Scientist: The target is a GatB/YqeY domain-containing protein from a Caldilineaceae bacterium.

Target sequence: MSIIILRERMSQDLRTAMKHRDKVAVSLLRTLMATLDNAEAVAVDHANLPKVPTTERYEVARKELTPDEIQQLLERELADRQCTRNEYVALGLTEEVTRLETEIELIAAYL

Starting minibinder: SIKRLREFAERFINGEFDGELKEFAKEFEKKNPKKVKKIKKLMKKEDLTEEELKELVKLLAKFKTDFAEFQYLKRRQ

Co-folded model of the target and the binder:
Amino acid sequence: MSIIILRERMSQDLRTAMKHRDKVAVSLLRTLMATLDNAEAVAVDHANLPKVPTTERYEVARKELTPDEIQQLLERELADRQCTRNEYVALGLTEEVTRLETEIELIAAYL
Amino acid sequence: SIKRLREFAERFINGEFDGELKEFAKEFEKKNPKKVKKIKKLMKKEDLTEEELKELVKLLAKFKTDFAEFQYLKRRQ
Repeated sequence: MSIIILRERMSQDLRTAMKHRDKVAVSLLRTLMATLDNAEAVAVDHANLPKVPTTERYEVARKELTPDEIQQLLERELADRQCTRNEYVALGLTEEVTRLETEIELIAAYL
Repeated sequence: SIKRLREFAERFINGEFDGELKEFAKEFEKKNPKKVKKIKKLMKKEDLTEEELKELVKLLAKFKTDFAEFQYLKRRQ
């Protein structure tokens, strides 16, 4: 799935979650979209692109995430939450476990 | 993982941050001064009770979640 299609789906899902007052989904979708933004910004920095000097606003060429990079990013987010969920179960943080289970299901829907 | 939450919070405590995290950290501390004080206190302890660990985990999860929301909203403003 391309980054353009993924962002459009996430934007639509975010609007739906806001209409339904689904705080967990709103927070997760915003987190995922920020994660995608950060991943694309890092890729540009490592490409050693020239920068426009001074105070002028410049258009920096962006390297779009590939479908494989998107999959790896989403799988890392999923695995981290699965790990955290198991840790919260051991601590008896029941409400937080329920939230993480919801977040895990939401991420998995994009894979 | 709890380990990754602690690593992220250590960047905040040690001042290992770029402009966005620095800007967020100032706003988060302004809005949540007691929580920041508690995070700093608990992060310095070598041994935490089970209740202290639960409290720290909740505080760090909020800190990380609020940072992600800050990043998202900054681009839309």

Colleague: All structures and binding effects discussed here are predicted, not measured.

Scientist: What happens with L to M at position 53 and K to H at position 58, in the binder's fourth helix?

Colleague: Together they are predicted to weaken binding greatly. L53 rests against target L91, while the more flexible methionine finds no lasting contact. K58 forms a salt bridge with target E96, which the shorter, mostly neutral histidine only grazes. Either loss could contribute, and the parent sequence stays.

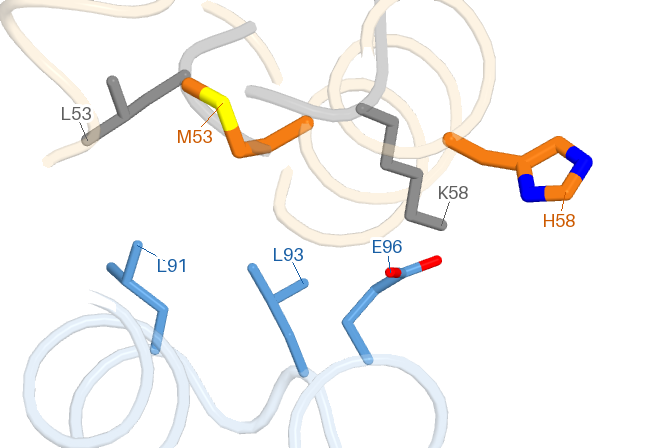
Binder positions 53 (L to M) and 58 (K to H) with target L91, L93 and E96, showing old side chains in gray, new ones in orange and target residues in blue. In every panel, a dashed line is a polar contact in that particular model; the discussion ignores those that don't recur across predictions.

Scientist: What about E to Q at position 20, in helix 2, with Q to L at position 71, in helix 4?

Colleague: This variant scores below the parent sequence. Position 20 has no regular target contact either way, and both residues at 71 merely brush target A34 and N38, so the contacts leave the drop unexplained.

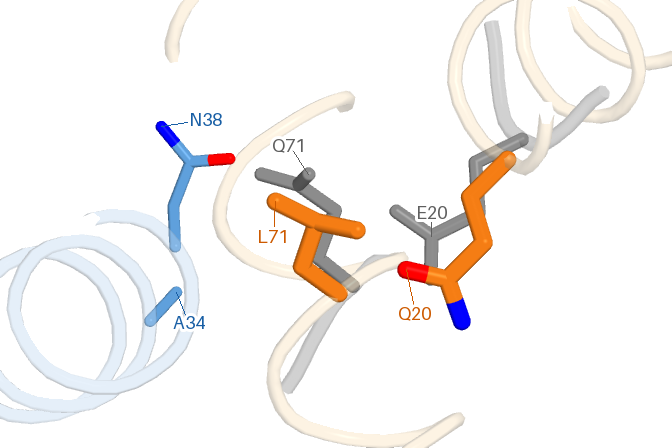
Binder positions 20 (E to Q) and 71 (Q to L), with target A34 and N38.

Scientist: And K to V at position 58 with R to H at position 76, near the end of helix 4?

Colleague: The predicted effect is positive, and this becomes the parent sequence. V58 trades the salt bridge for packing against target E96. Where R76 only skims target M33, H76 hydrogen-bonds to target D37. Binder E69 also gains packing and a hydrogen bond with target S27, and binder R75 bonds to the backbone of target A34. This polar network may outweigh the lost bridge, though neither substitution can be credited alone.

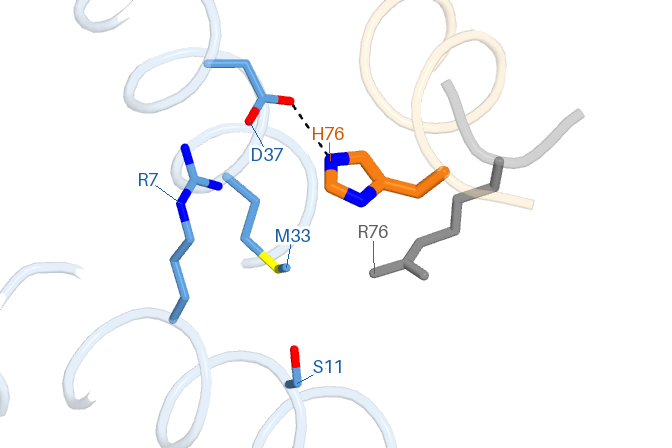
R to H at binder position 76, with target R7, S11, M33 and D37.

Scientist: How does L to D at position 5, in the first helix, fare?

Colleague: It ranks higher and is carried forward. Leucine and aspartate both make only marginal contact with target Y88, and binder V58 loses its packing against target E96, so no new contact accounts for the gain. Aspartate near a helix's N-terminus can complement the helix dipole, but that explanation is an inference.

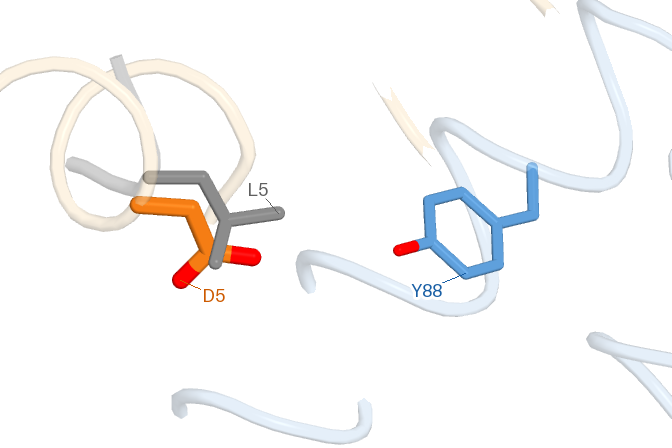
L to D at binder position 5, with target Y88.

Scientist: Suppose we make D to F at position 5 and A to G at position 68, in helix 4.

Colleague: The modelled interface deteriorates. F5 lies against target E87 and Y88, but the binder's N-terminus rearranges. The backbone of S1 bonds to target E87 instead of D80 and T84, I2 loses its backbone bond to E87, and R4 gains links to target T84 and E87. Glycine also removes the methyl group that A68 sets against target T31, and tends to loosen helices. Either change could outweigh the added aromatic packing.

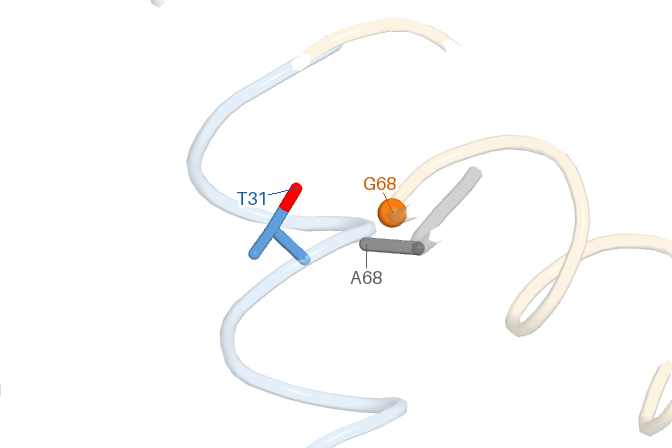
A to G at binder position 68, with target T31.

Scientist: What do R to M at position 6 and E to Q at position 10 do in helix 1?

Colleague: The predicted effect is about neutral, so the parent sequence is kept. Neither position engages the target consistently, before or after. Removing opposite charges together also preserves the binder's net charge.

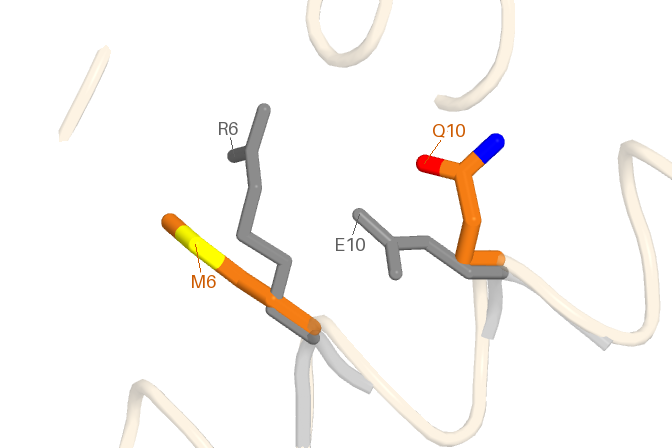
Binder positions 6 (R to M) and 10 (E to Q), with no target residue near enough to show.

Scientist: In helix 4, how about E to R at position 69 with L to I at position 73?

Colleague: That scores far below the parent sequence. E69 hydrogen-bonds to target S27 and nestles against S27 and R30, whereas arginine keeps only a glancing contact with R30, plausibly because both are positive. I73 loses leucine's faint contact with R30. Binder Q71 gains packing with target A34, but binder H76 loses its bond to target D37. I suspect the charge reversal, though it is not isolated.

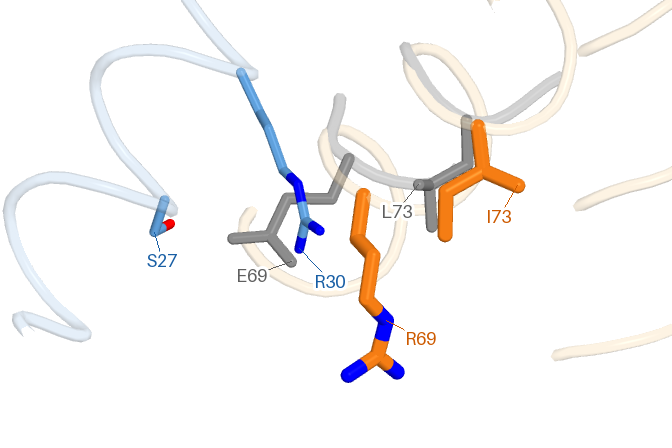
Binder positions 69 (E to R) and 73 (L to I), with target S27 and R30.

Scientist: And E to L at position 50 with Y to R at position 72, in the same helix?

Colleague: The predicted effect is strongly negative, and the model cannot place the binder reliably, so the new contacts are unknown. In the parent sequence, E50 is just within reach of target L91, while the Y72 ring sits against target L14, R30 and M33. Arginine would put a positive charge on that largely hydrophobic patch, beside R30, making it the likelier cause.

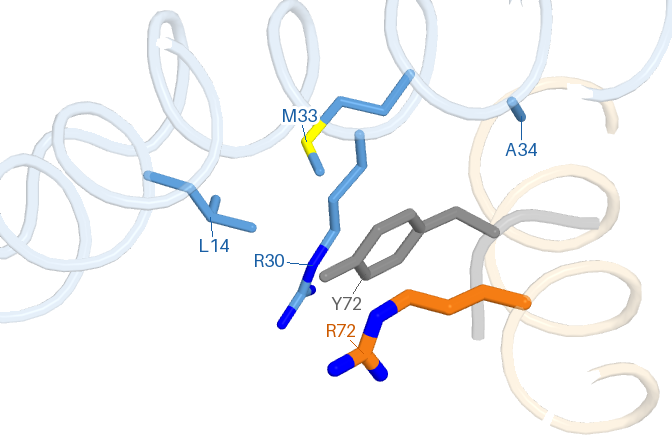
Y to R at binder position 72, with target L14, R30, M33 and A34.

Scientist: What comes of K to M at position 54 and E to Q at position 69, also in helix 4?

Colleague: The pair is predicted to weaken binding. Methionine keeps lysine's packing against target L91 and L93, but has no amino group to bond to the L91 backbone. Q69 preserves glutamate's contacts and adds a bond to the backbone of target S27, yet offers no negative charge to target R30. The missing lysine bond or the missing charge could be responsible.

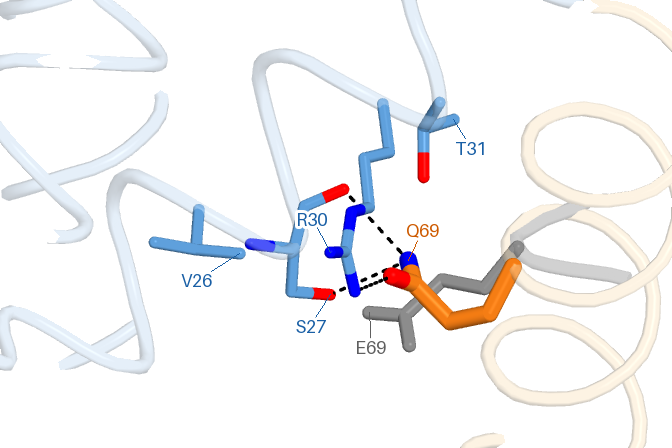
E to Q at binder position 69, with target V26, S27, R30 and T31.

Scientist: What does R to M at position 6 do alone?

Colleague: It ranks lower, unlike its pairing with E to Q at position 10. Position 6 remains clear of the target, while distant binder R75 loses its bond to the backbone of target A34. Any effect is presumably indirect.

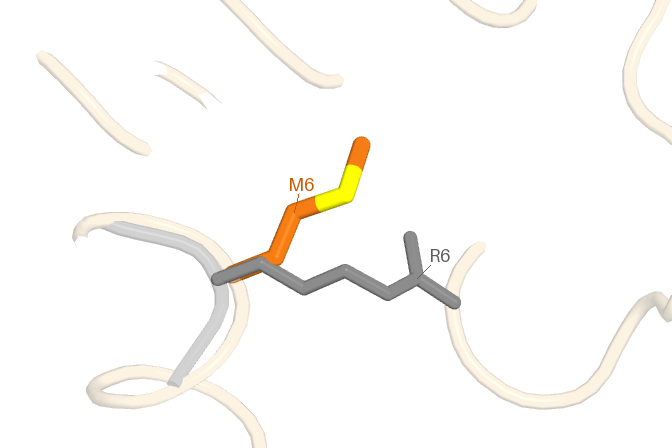
R to M at binder position 6, with no target residue in range.

Scientist: Take R to E at position 4, in helix 1, with H to R at position 76.

Colleague: The score is essentially level, and the parent sequence stands. R4's salt bridge with target D80 gives way to neighbouring negative charges. R76 turns histidine's hydrogen bond with target D37 into a salt bridge, although it approaches the positive target R7. Gains and losses may cancel, so this does not show that R4 is dispensable.

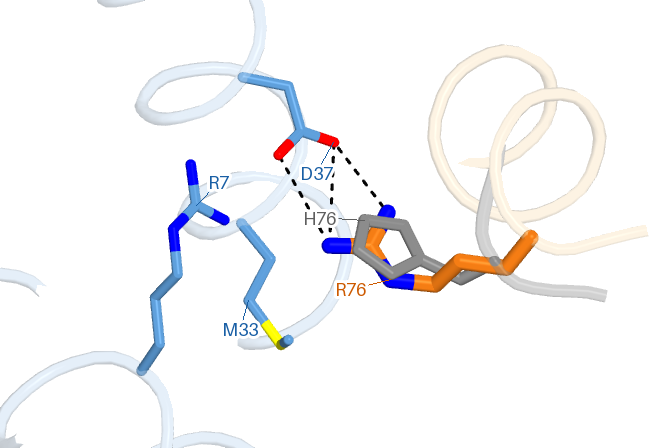
H to R at binder position 76, with target R7, M33 and D37.

Scientist: How do D to E at position 5 and V to K at position 58 compare?

Colleague: Their predicted effect is negative. E5 only skirts target T84 and Y88. Valine in the parent sequence leans on target L93, while lysine hardly reaches L93 or E96, and its original salt bridge does not return. Binder K54 and E69 lose packing with target L91 and R30, respectively. A new salt bridge from binder K64 to target D80 apparently fails to compensate.

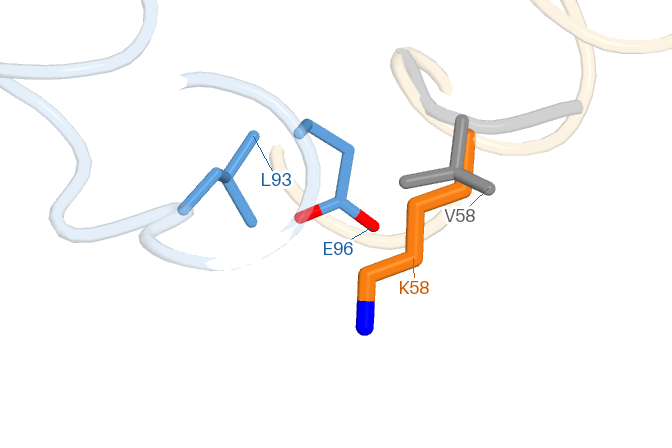
V to K at binder position 58, with target L93 and E96.

Scientist: And D to T at position 5 by itself?

Colleague: Threonine scores below aspartate. The faint contact with target Y88 disappears, as does the bond from binder R75 to the backbone of target A34. Aspartate's short, charged side chain may suit the start of this helix better, but the contacts offer little explanation.

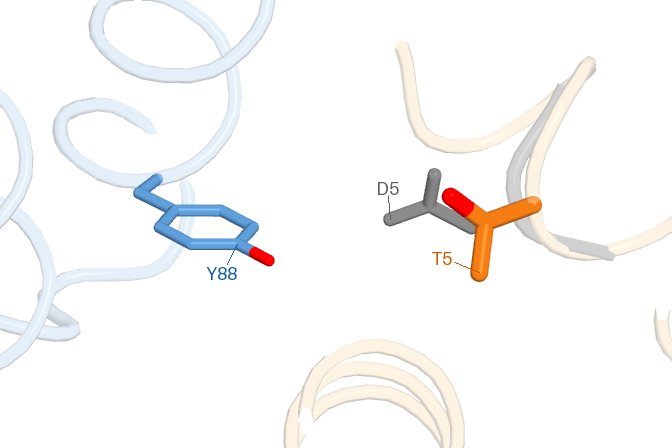
D to T at binder position 5, with target Y88.

Scientist: What about S to H at position 1, the N-terminus, with H to L at position 76?

Colleague: The modelled interface deteriorates sharply. H1 lies against target D80 and C83, with its backbone bonding to target E87 instead of D80 and T84, and binder I2 slips off target Y88. Leucine cannot hydrogen-bond to target D37 and loses contact. Binder E69 also loses packing with target S27, and binder R75 its bond to target A34. With both ends disturbed, the blame cannot be divided.

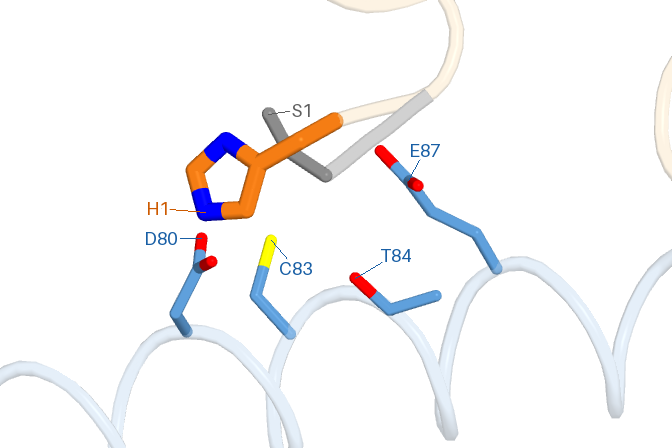
S to H at binder position 1, with target D80, C83, T84 and E87.

Scientist: Consider A to G at position 68 with R to E at position 75, in helix 4.

Colleague: This is predicted to weaken binding. Glycine again gives up the close fit against target T31. R75 lies along target D37 and hydrogen-bonds to target N38 and the A34 backbone. Glutamate loses all that and probably repels D37. Binder K64 gains a salt bridge with target D80, but the parent sequence stays ahead.

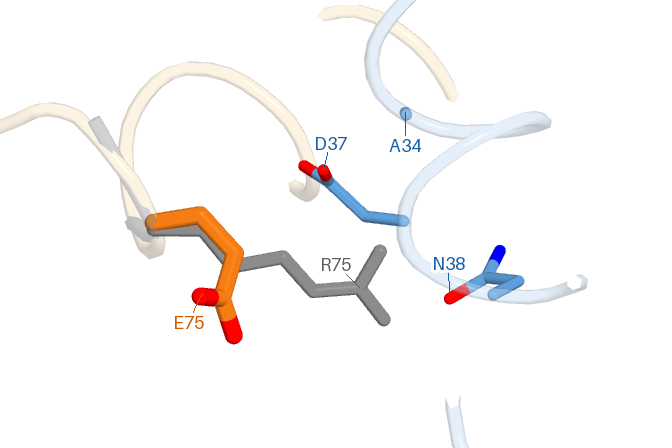
R to E at binder position 75, with target A34, D37 and N38.

Scientist: Does V to A at position 36, in helix 3, matter?

Colleague: The ranking hardly moves, and valine is kept. Neither residue has a lasting target contact, and the modelled binder seems to tolerate the smaller side chain.

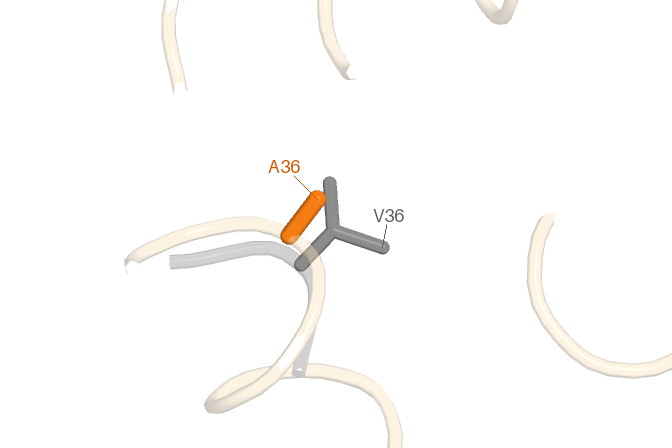
V to A at binder position 36, with no target residue close enough to draw.

Scientist: What about L to N at position 21, in helix 2, with E to L at position 50?

Colleague: The modelled interface improves, giving a new parent sequence. L21 has no regular partner, whereas asparagine's amide hydrogen-bonds to target N38. L50, like glutamate, only brushes target L91. The backbones of binder S1 and V57 gain bonds to the target's D80 backbone and Y88, respectively. Binder L53 and K54 lose packing with L91, and binder R75 its bond to target A34. N21 is a plausible contributor, though not isolated. That L50 is tolerated here also points to R72 as the earlier problem.

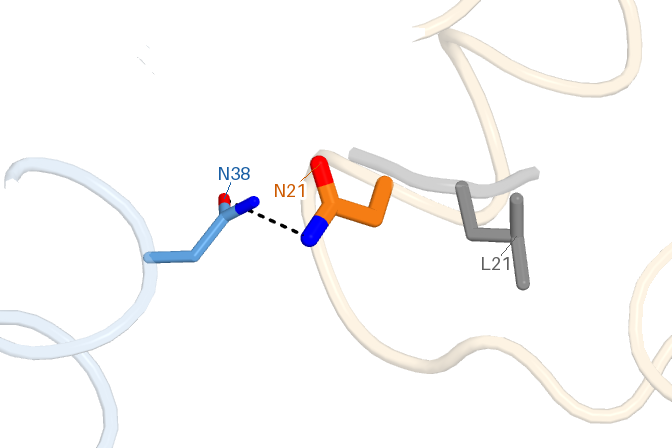
L to N at binder position 21, with target N38 and the old binder overlaid on the new pose.

Scientist: And I to P at position 2, in helix 1, with A to R at position 61, in helix 4?

Colleague: The predicted effect is roughly nil, so neither is kept. Proline lacks a backbone NH and loses isoleucine's bond to target E87, resting on target T84 and E87 instead of E87 and Y88. A61 only grazes Y88, while arginine reaches target L100 and forms a salt bridge with target E103, but nears the positive target R81 and R99. Binder K54 and V58 gain packing with target L91 and Y88, respectively. These changes may offset one another.

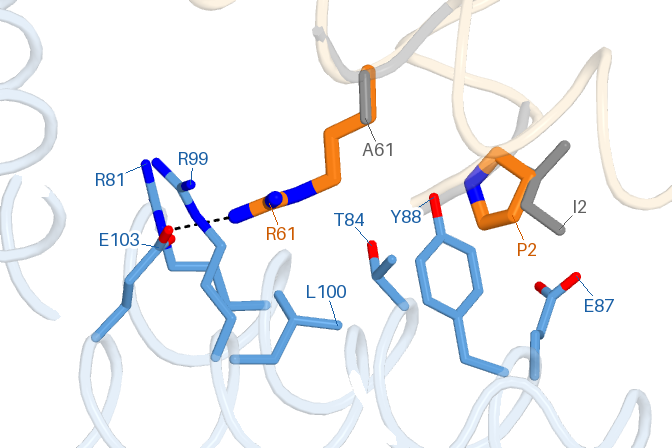
Binder positions 2 (I to P) and 61 (A to R), with target R81, T84, E87, Y88, R99, L100 and E103.

Scientist: Which design ranks highest overall?

Colleague: The one carrying L to D at position 5, L to N at 21, E to L at 50, K to V at 58 and R to H at 76. It scores far above the start, and its interface is predicted with confidence.

Final sequence: SIKRDREFAERFINGEFDGENKEFAKEFEKKNPKKVKKIKKLMKKEDLTLEELKELVVLLAKFKTDFAEFQYLKRHQ

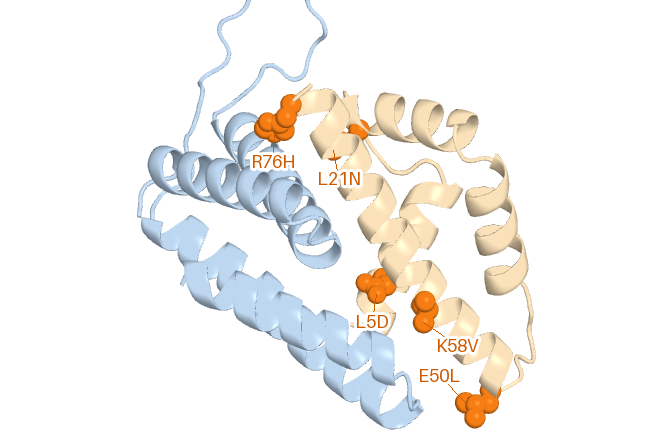
The final complex, with the target pale blue, the binder pale orange and side chains that differ from the start as orange spheres.

Scientist: What does this target want from a binder?

Colleague: The predictions favor engaging two regions, though paired substitutions leave many individual roles uncertain. In one, aromatic binder Y72 covers target L14, R30 and M33, small A68 fits against target T31, and acidic E69 meets target S27 and R30. Hydrogen-bond donors at binder positions 21, 75 and 76 serve target D37 and N38.

In the other, the binder's small S1, hydrophobic I2 and basic R4 hold target D80, T84, E87 and Y88. Binder V57 and V58 supply compact hydrophobic surfaces against target Y88 and L93, while binder K54 bonds to the backbone of target L91. Aspartate is favored at binder position 5, despite lying near target D80.

The predictions argue against positive charge at binder positions 69 and 72, negative charge at 75, glycine at 68, bulk at 1, and purely hydrophobic side chains at 54 and 76.